Client: The target is a glycosyltransferase 2-like domain-containing protein from unclassified Candidatus Omnitrophota.

Target sequence: MDLSVVIPLYNARCIVENSVRRLTSVLDDRHLDYEILLRDDGSADGTKELLDGVSRTFPAVRWSHNPVNSGLGATLRALWQEAKGEYIIYCDCDLPFSEKIIPILWEEIQDSDIVVASRYKGGMQSYIRPLRRLTSRIYYIFCKGLFHTTVSDLGSGSVAVRKDALRKLELKAKGFDIHIEFYVKAQRAGLFIKEIAAEAVEERGGSFCLWKHGLRVVWQTLRLRWEL

Starting minibinder: HRFSFDEIRRKVEEQLREFYPDDDVRFYIDPDVRDFGYGIQYVDAYVYERDDDGRYVLIAIFRVYVDDEGYLYFVPEYDAYNGIRYRRR

Co-folded model of the target and the binder:
Amino acid sequence: MDLSVVIPLYNARCIVENSVRRLTSVLDDRHLDYEILLRDDGSADGTKELLDGVSRTFPAVRWSHNPVNSGLGATLRALWQEAKGEYIIYCDCDLPFSEKIIPILWEEIQDSDIVVASRYKGGMQSYIRPLRRLTSRIYYIFCKGLFHTTVSDLGSGSVAVRKDALRKLELKAKGFDIHIEFYVKAQRAGLFIKEIAAEAVEERGGSFCLWKHGLRVVWQTLRLRWEL
Amino acid sequence: HRFSFDEIRRKVEEQLREFYPDDDVRFYIDPDVRDFGYGIQYVDAYVYERDDDGRYVLIAIFRVYVDDEGYLYFVPEYDAYNGIRYRRR
């Protein structure tokens, strides 16, 4: 098994089948042995009830569930434990960088430990002079001061990792704080992290809301600090 | 849709100018447009900055993927600011 694509699901009834179809369209390749792992986190909208049909339609798909809503971190950790691939791509069900990021992540993980897609309109990539925008500079300084991390988009929802590197991290977070824990522990372990600067689907069409992005990031960061 | 080199060059240079707005920065986009598959093409982009002597010094190299809708994905290959040369297999 070369690759596991792992997808946490919460109230994703309207999007899960289409997202899986789009992923299979870029992953169907005679020299790539892959699986797609779906895990339902106690959805209330009928998401879980669709998953047998999805797995019948798409042979590479397997699914599991949490009996109750357990949080993103608990769901991701279960998916990572179930993954059989030498490499693992975590992807949010809404495909925040479209399905086209997946083959790029697969290419770039071959010579790295971790590859993360980061939003360049709202991110502070260190290799692109990260201190040019005030809002991005505030976030970057805040995260560096609190968590000693250089990753500019902590909740991007598109990350590739080598499975043996992931096992070294001993991740414990149960909620959204899994994102901070992942990168902090990866940097402490000396893992090589490569960032891809990409335009998120929500930002395409030329419009980007810096205040909305900044508020979301600040709230997520403060919540994680409170929980640590 | 498959883009010509001139279309890719313009797209990549426009985005690089947003990343590097200073007039002291110049870009070179390698005209060797390569096919990645999946409707995706890519090029190598070189970023130069003028030093105090007026010489242009290479400060970054990107591999830039371009999907069939024209969206860009910048992968760092070299970063002088952090002293990193990213590996290729």

Consultant: All structures and binding outcomes here are computed predictions, not measurements.

Client: What happens on replacing the binder's arginine 63 to tryptophan and tyrosine 71 to arginine, both in strands, and loop arginine 87 to proline?

Consultant: This variant is far less likely to bind, by the model. Binder Tyr71 lies against target Glu199 and Arg204, but the binder shifts and no new residue holds a steady contact. The replacements share the blame.

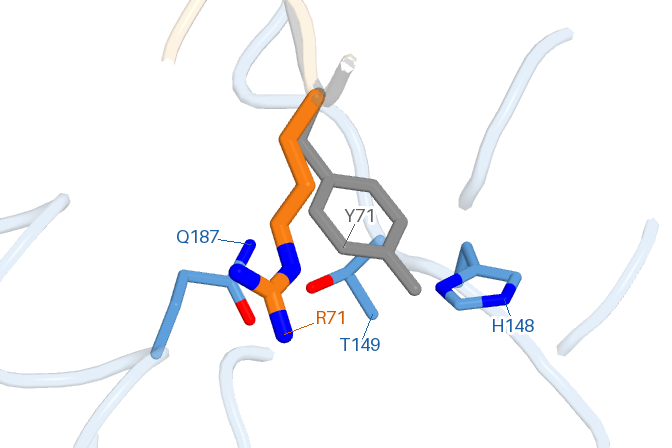
Tyrosine 71 to arginine, old binder overlaid on the new pose, near target His148, Thr149 and Gln187 (old side chain gray, new orange, target blue). Throughout, dashed lines are the polar contacts of just the one model drawn; the text counts only contacts that most of the models share.

Client: And strand aspartate 79 to glutamine, with arginine 87 to proline?

Consultant: The pair is predicted to stabilize the complex and becomes the baseline. Binder Asp79 rests on target Tyr127, whereas glutamine, longer and able to donate hydrogen bonds, reaches the backbone of Tyr127 and Ile128. Binder Pro87 trades a glancing contact with target Asp111 for nonpolar packing on Phe192. Either could help.

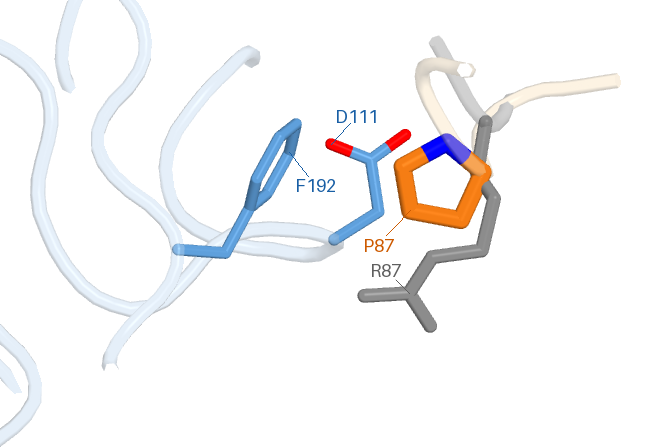
Arginine 87 to proline, with target Asp111 and Phe192.

Client: What about tyrosine 65 to lysine and proline 76 to glycine, in neighboring strands?

Consultant: They are predicted to destabilize the complex greatly. Binder Tyr65 covers target Ile104 and hydrogen-bonds to Glu108. Lysine keeps the packing and forms salt bridges with target Glu107 and Glu108, but binder Gly76 loses proline's contact with target Lys194, and the pose moves. Matching charges evidently isn't enough.

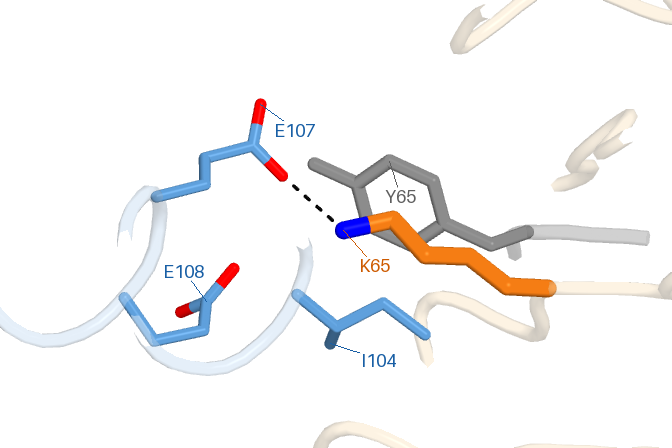
Tyrosine 65 to lysine, with target Ile104, Glu107 and Glu108.

Client: Loop proline 21 to alanine, tyrosine 65 to histidine and tyrosine 71 to lysine?

Consultant: Binding is much less likely, by the model. Both binder tyrosines are interface residues in the baseline, while Pro21 only grazes target Arg129. The variant cannot be placed reliably, so there are no new contacts to interpret.

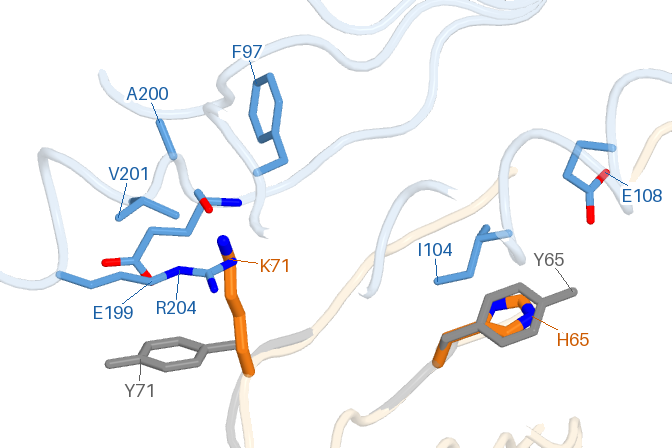
Tyrosine 65 to histidine and tyrosine 71 to lysine, overlaid on the baseline pose, near target Ile104, Glu108, Glu199 and Arg204.

Client: Tyrosine 65 to isoleucine, with two loop replacements, tyrosine 38 to glutamine and arginine 88 to histidine?

Consultant: A large destabilization is predicted. Binder Tyr38 spans target Val26, Arg30 and Pro103 and hydrogen-bonds to Arg30 and Lys100; glutamine keeps none of this in the shifted pose. Binder Ile65 still covers target Ile104, but neither it nor His88 retains the polar link to target Glu108.

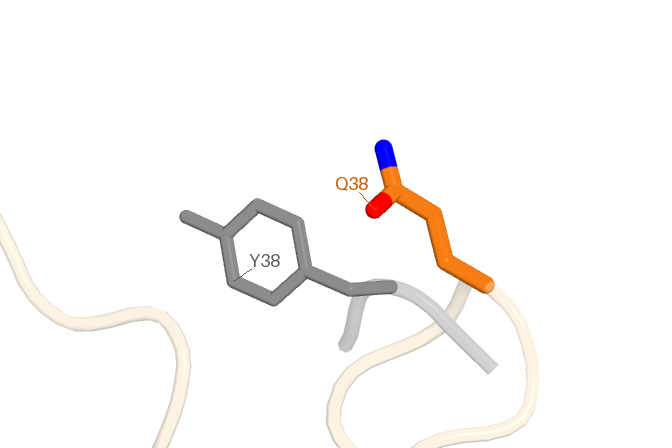
Tyrosine 38 to glutamine, old binder overlaid on the new pose, with no target residue close enough to draw.

Client: How about loop aspartate 68 to tryptophan and strand glutamate 77 to histidine?

Consultant: The variant is about as likely to bind as the baseline, by the model. Binder Trp68 replaces a salt bridge to target Lys100 with packing, while binder Asp67 and Glu69 take over the charge pairing. Binder His77 turns a like-charge encounter with target Glu108 into a hydrogen bond, but binder Arg88 loses its bridge there. These trades may cancel.

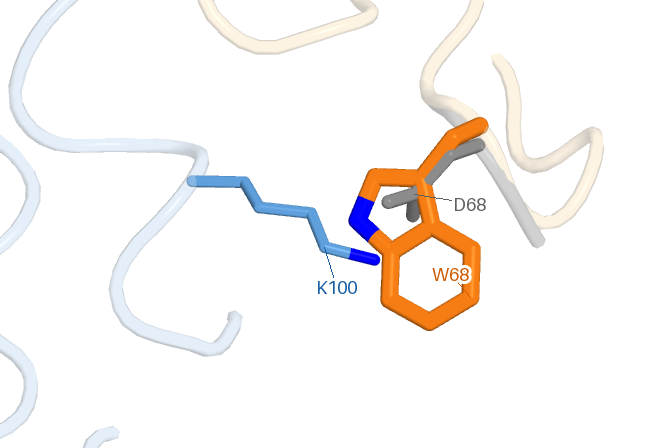
Aspartate 68 to tryptophan, with target Lys100.

Client: Strand leucine 72 to tryptophan and loop arginine 85 to valine?

Consultant: The complex is predicted to be much less stable. Binder Trp72 gains a backbone hydrogen bond with target Glu199, which leucine only brushes, and position 85 still skims target Phe192. Binder Tyr65 loses its bond to target Glu108, but the contacts hardly explain so large a drop.

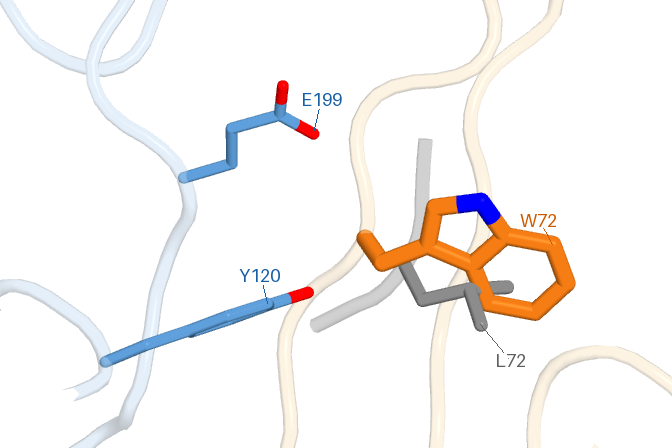
Leucine 72 to tryptophan, with target Tyr120 and Glu199.

Client: Tyrosine 71 to tryptophan and phenylalanine 74 to lysine, along the same strand?

Consultant: By the model, that is less likely to bind. Binder Trp71 lies along target Ala198 to Ala200, and Lys74 keeps the backbone bond to target Ala197, which needs no particular side chain. However, the binder moves and its Phe19 leaves target Ile128 and Arg129, a possible cause.

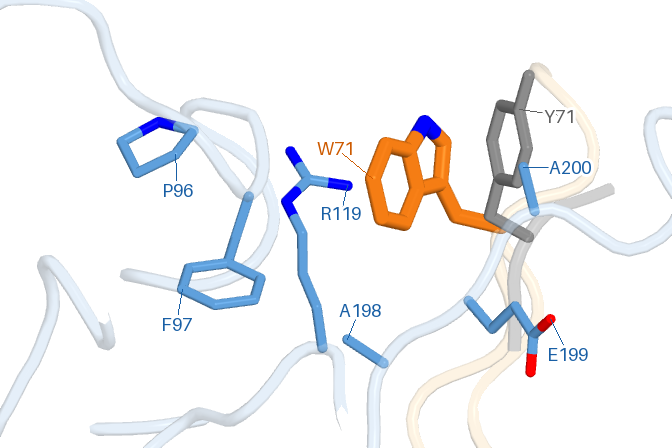
Tyrosine 71 to tryptophan, old binder overlaid on the new pose, near target Ala198, Glu199 and Ala200.

Client: Helix phenylalanine 19 to tryptophan, with glutamine 79 to aspartate?

Consultant: These are predicted to destabilize the complex. Binder Trp19 keeps target Tyr120 but gives up Ile128 and Arg129 for Ala197. Binder Asp79 loses glutamine's bonds to the target backbone, plausibly because its shorter, charged side chain cannot donate them.

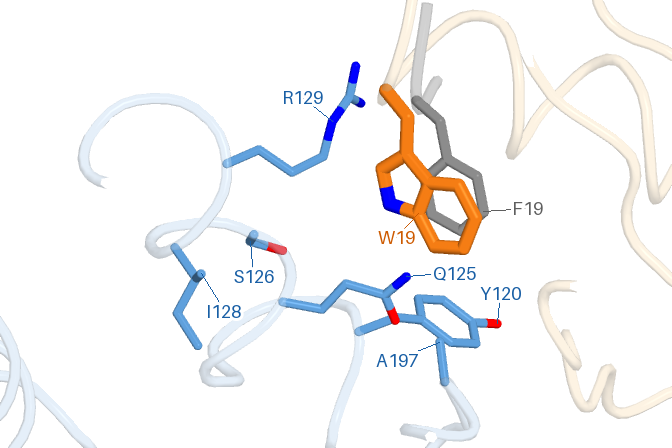
Phenylalanine 19 to tryptophan, with target Tyr120, Ile128, Arg129 and Ala197.

Client: Phenylalanine 62 to threonine, tyrosine 71 to histidine and valine 75 to isoleucine, all in strands?

Consultant: The model makes binding less likely. Binder Ile75 adds target Ile104 to valine's partners, Glu108 and Ile196. But binder Thr62 loses a light touch on target Ile128, His71 keeps Glu199 without Arg204, and hydrogen bonds elsewhere disappear. No single culprit stands out.

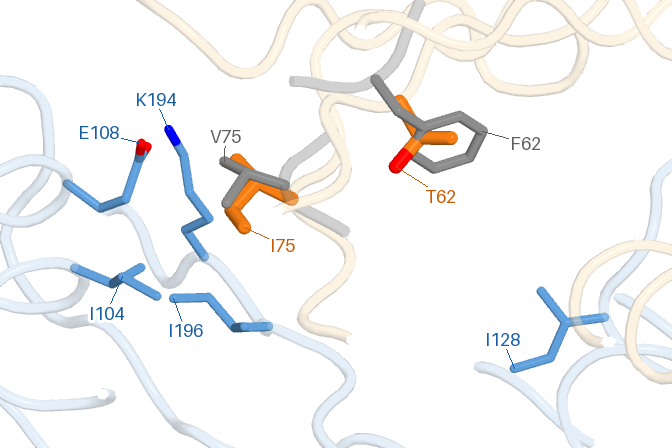
Valine 75 to isoleucine and phenylalanine 62 to threonine, with target Ile104, Glu108, Ile128 and Ile196.

Client: Strand phenylalanine 36 to leucine, with arginine 88 to leucine?

Consultant: Predicted stability is essentially unchanged, so the baseline stays. Binder Leu36 covers target Pro103, Ile104 and Glu107 as phenylalanine does, suggesting that nonpolar bulk suffices. Binder Leu88 drops both the salt bridge to target Glu108 and a possible repulsion from Lys194.

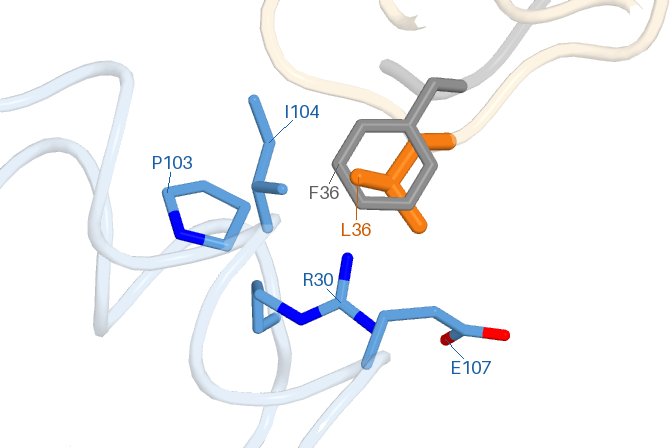
Phenylalanine 36 to leucine, with target Arg30, Pro103, Ile104 and Glu107.

Client: Tyrosine 38 to isoleucine, with valine 75 to isoleucine?

Consultant: This one is less likely to bind, by the model. Binder Ile38 still meets target Val26 and Pro103 but loses the hydrogen bonds to Arg30 and Lys100. Binder Ile75 keeps valine's partners, so I suspect the missing tyrosine, though neither replacement appears alone.

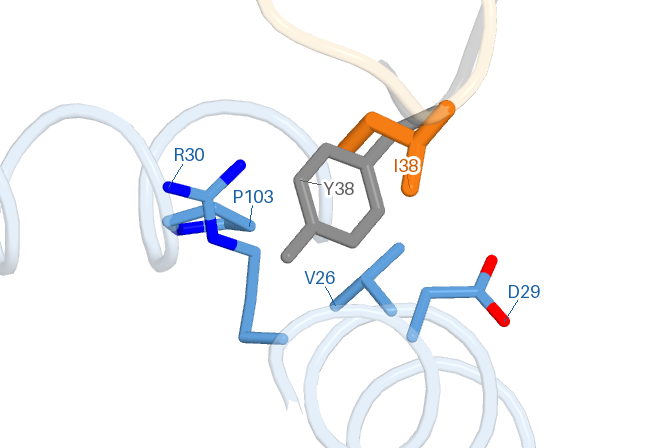
Tyrosine 38 to isoleucine, with target Val26, Asp29, Arg30 and Pro103.

Client: Tyrosine 71 to arginine, proline 76 to leucine and loop tyrosine 86 to histidine?

Consultant: Together they are predicted to stabilize the complex, and all carry into the new baseline. Binder Arg71 moves from tyrosine's partners to target Val201, while Leu76 and His86 let go of target Lys194. In the shifted pose, binder Val75 picks up Lys194 and binder Tyr73 bonds to the backbone of target Phe97. That bond also appears in losing variants, as does Arg71, so the gain has no clear explanation.

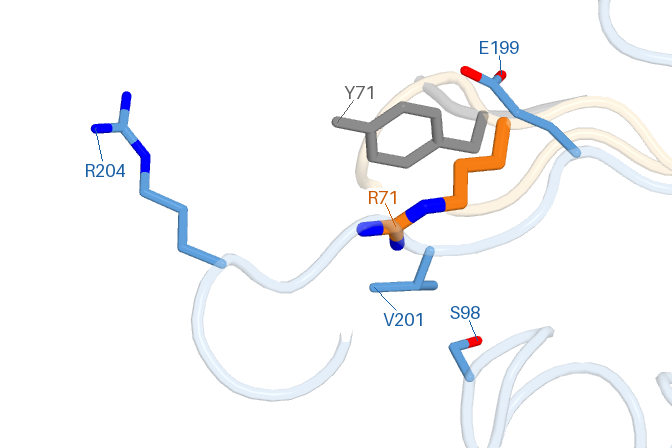
Tyrosine 71 to arginine, with target Ser98, Glu199, Val201 and Arg204.

Client: Phenylalanine 19 to tryptophan, with loop aspartate 23 to glutamate?

Consultant: Binding is neither more nor less likely, by the model. Binder Trp19 keeps target Tyr120 and exchanges Ile128 for Gln125 and Ala197; neither acid at 23 engages the target. That hints that Asp79 caused the earlier loss, although the baseline differs.

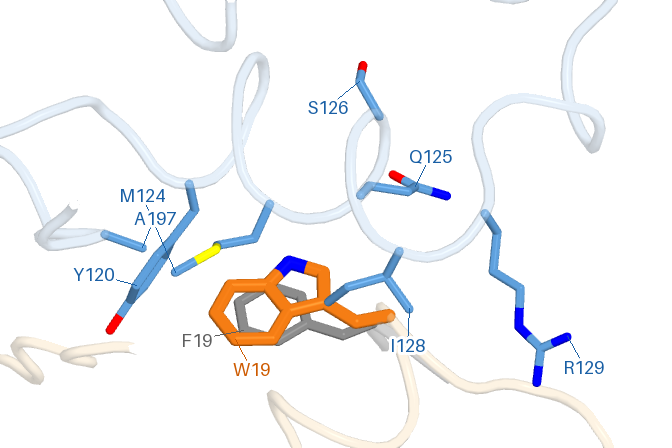
Phenylalanine 19 to tryptophan, with target Tyr120, Gln125, Ile128 and Ala197.

Client: Phenylalanine 19 to leucine and strand tyrosine 73 to leucine?

Consultant: The prediction is a sharply destabilized complex. Binder Leu19 leaves target Tyr120 and Ile128 as the pose shifts. Binder Leu73 still contacts target Ile101, Ile104 and Ala198, but lacks a hydroxyl and loses the bonds to Phe97 and Ser98. Either lost ring could matter.

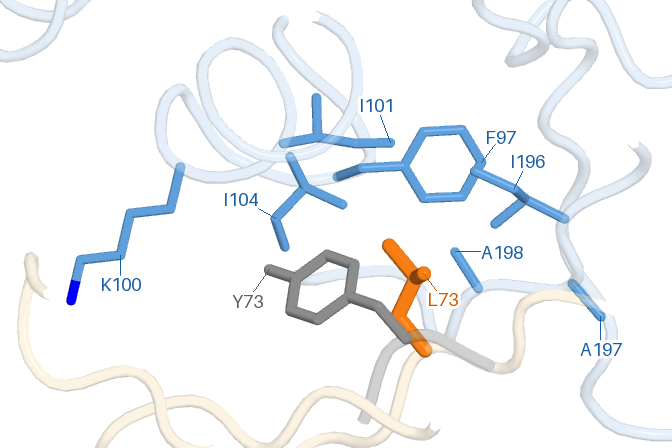
Tyrosine 73 to leucine, with target Phe97, Ile101, Ile104 and Ala198.

Client: Phenylalanine 19 to tryptophan, aspartate 23 to glutamate and arginine 85 to tyrosine?

Consultant: Predicted stability stays level with the baseline. The pose moves, yet binder Trp19 again meets target Tyr120, Gln125 and Ala197, and Glu23 stays unengaged. Binder Tyr85 merely brushes target Phe192, where arginine has no lasting contact, and apparently adds little.

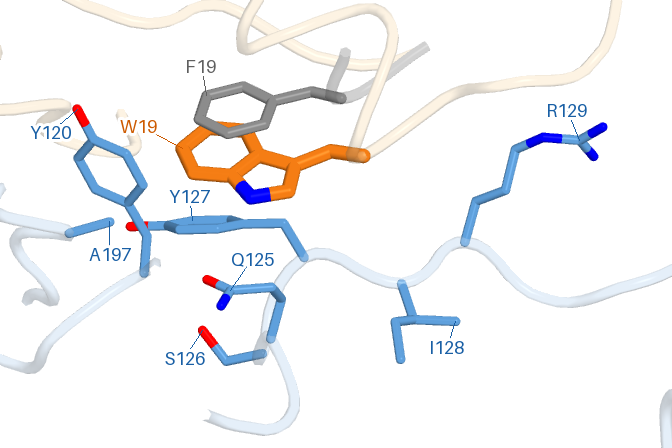
Phenylalanine 19 to tryptophan, with target Tyr120, Gln125, Ile128 and Ala197.

Client: Arginine 71 to glutamine, with loop isoleucine 84 to glutamate?

Consultant: The model rates it less likely to bind. Binder Gln71 swaps target Val201 for a hydrogen bond to the Glu199 backbone, and position 84 stays out of contact. With the pose shifted, binder Tyr73 loses target Ser98 and binder Phe74 loses target Tyr120, which may outweigh the new bond.

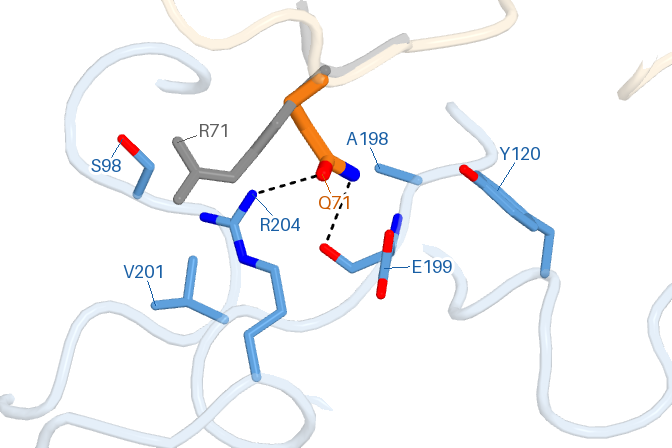
Arginine 71 to glutamine, with target Ser98, Tyr120, Glu199 and Val201.

Client: Which design comes out best?

Consultant: The current baseline, carrying Arg71, Leu76, Gln79, His86 and Pro87. It is more likely to bind than the start, by the model, and its interface is confidently predicted.

Final sequence: HRFSFDEIRRKVEEQLREFYPDDDVRFYIDPDVRDFGYGIQYVDAYVYERDDDGRYVLIAIFRVYVDDEGRLYFVLEYQAYNGIRHPRR

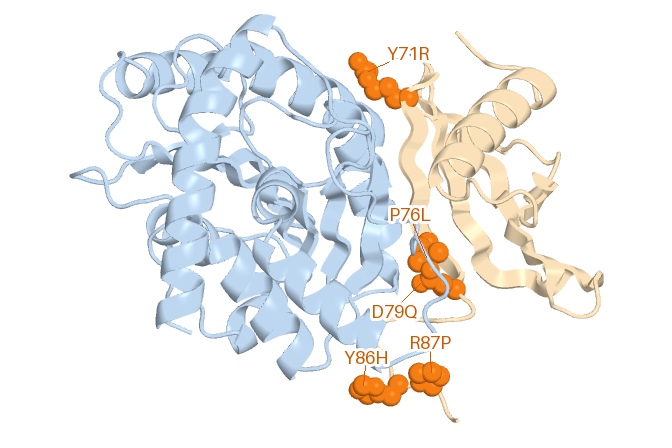
The final complex, target pale blue and binder pale orange, with side chains that differ from the start as orange spheres.

Client: So what does this target want from a binder?

Consultant: The predictions favor nonpolar cover over target Pro103, Ile104 and Ile196, supplied by binder Phe36 (or leucine), Ile40 and Val75. They favor tyrosines that both pack and hydrogen-bond: binder Tyr38 at target Arg30, Tyr65 at Glu108, and Tyr73 at Phe97 and Ser98. They also favor an aromatic binder residue 19 against target Tyr120, a backbone bond from binder Phe74 to target Ala197, and an acid near target Lys100.

Since replacements come in groups, single-position lessons are inferences. Still, the predictions argue against replacing those three tyrosines, shrinking the ring at 19, restoring aspartate at 79, or accepting a new salt bridge or hydrogen bond at the cost of established contacts elsewhere.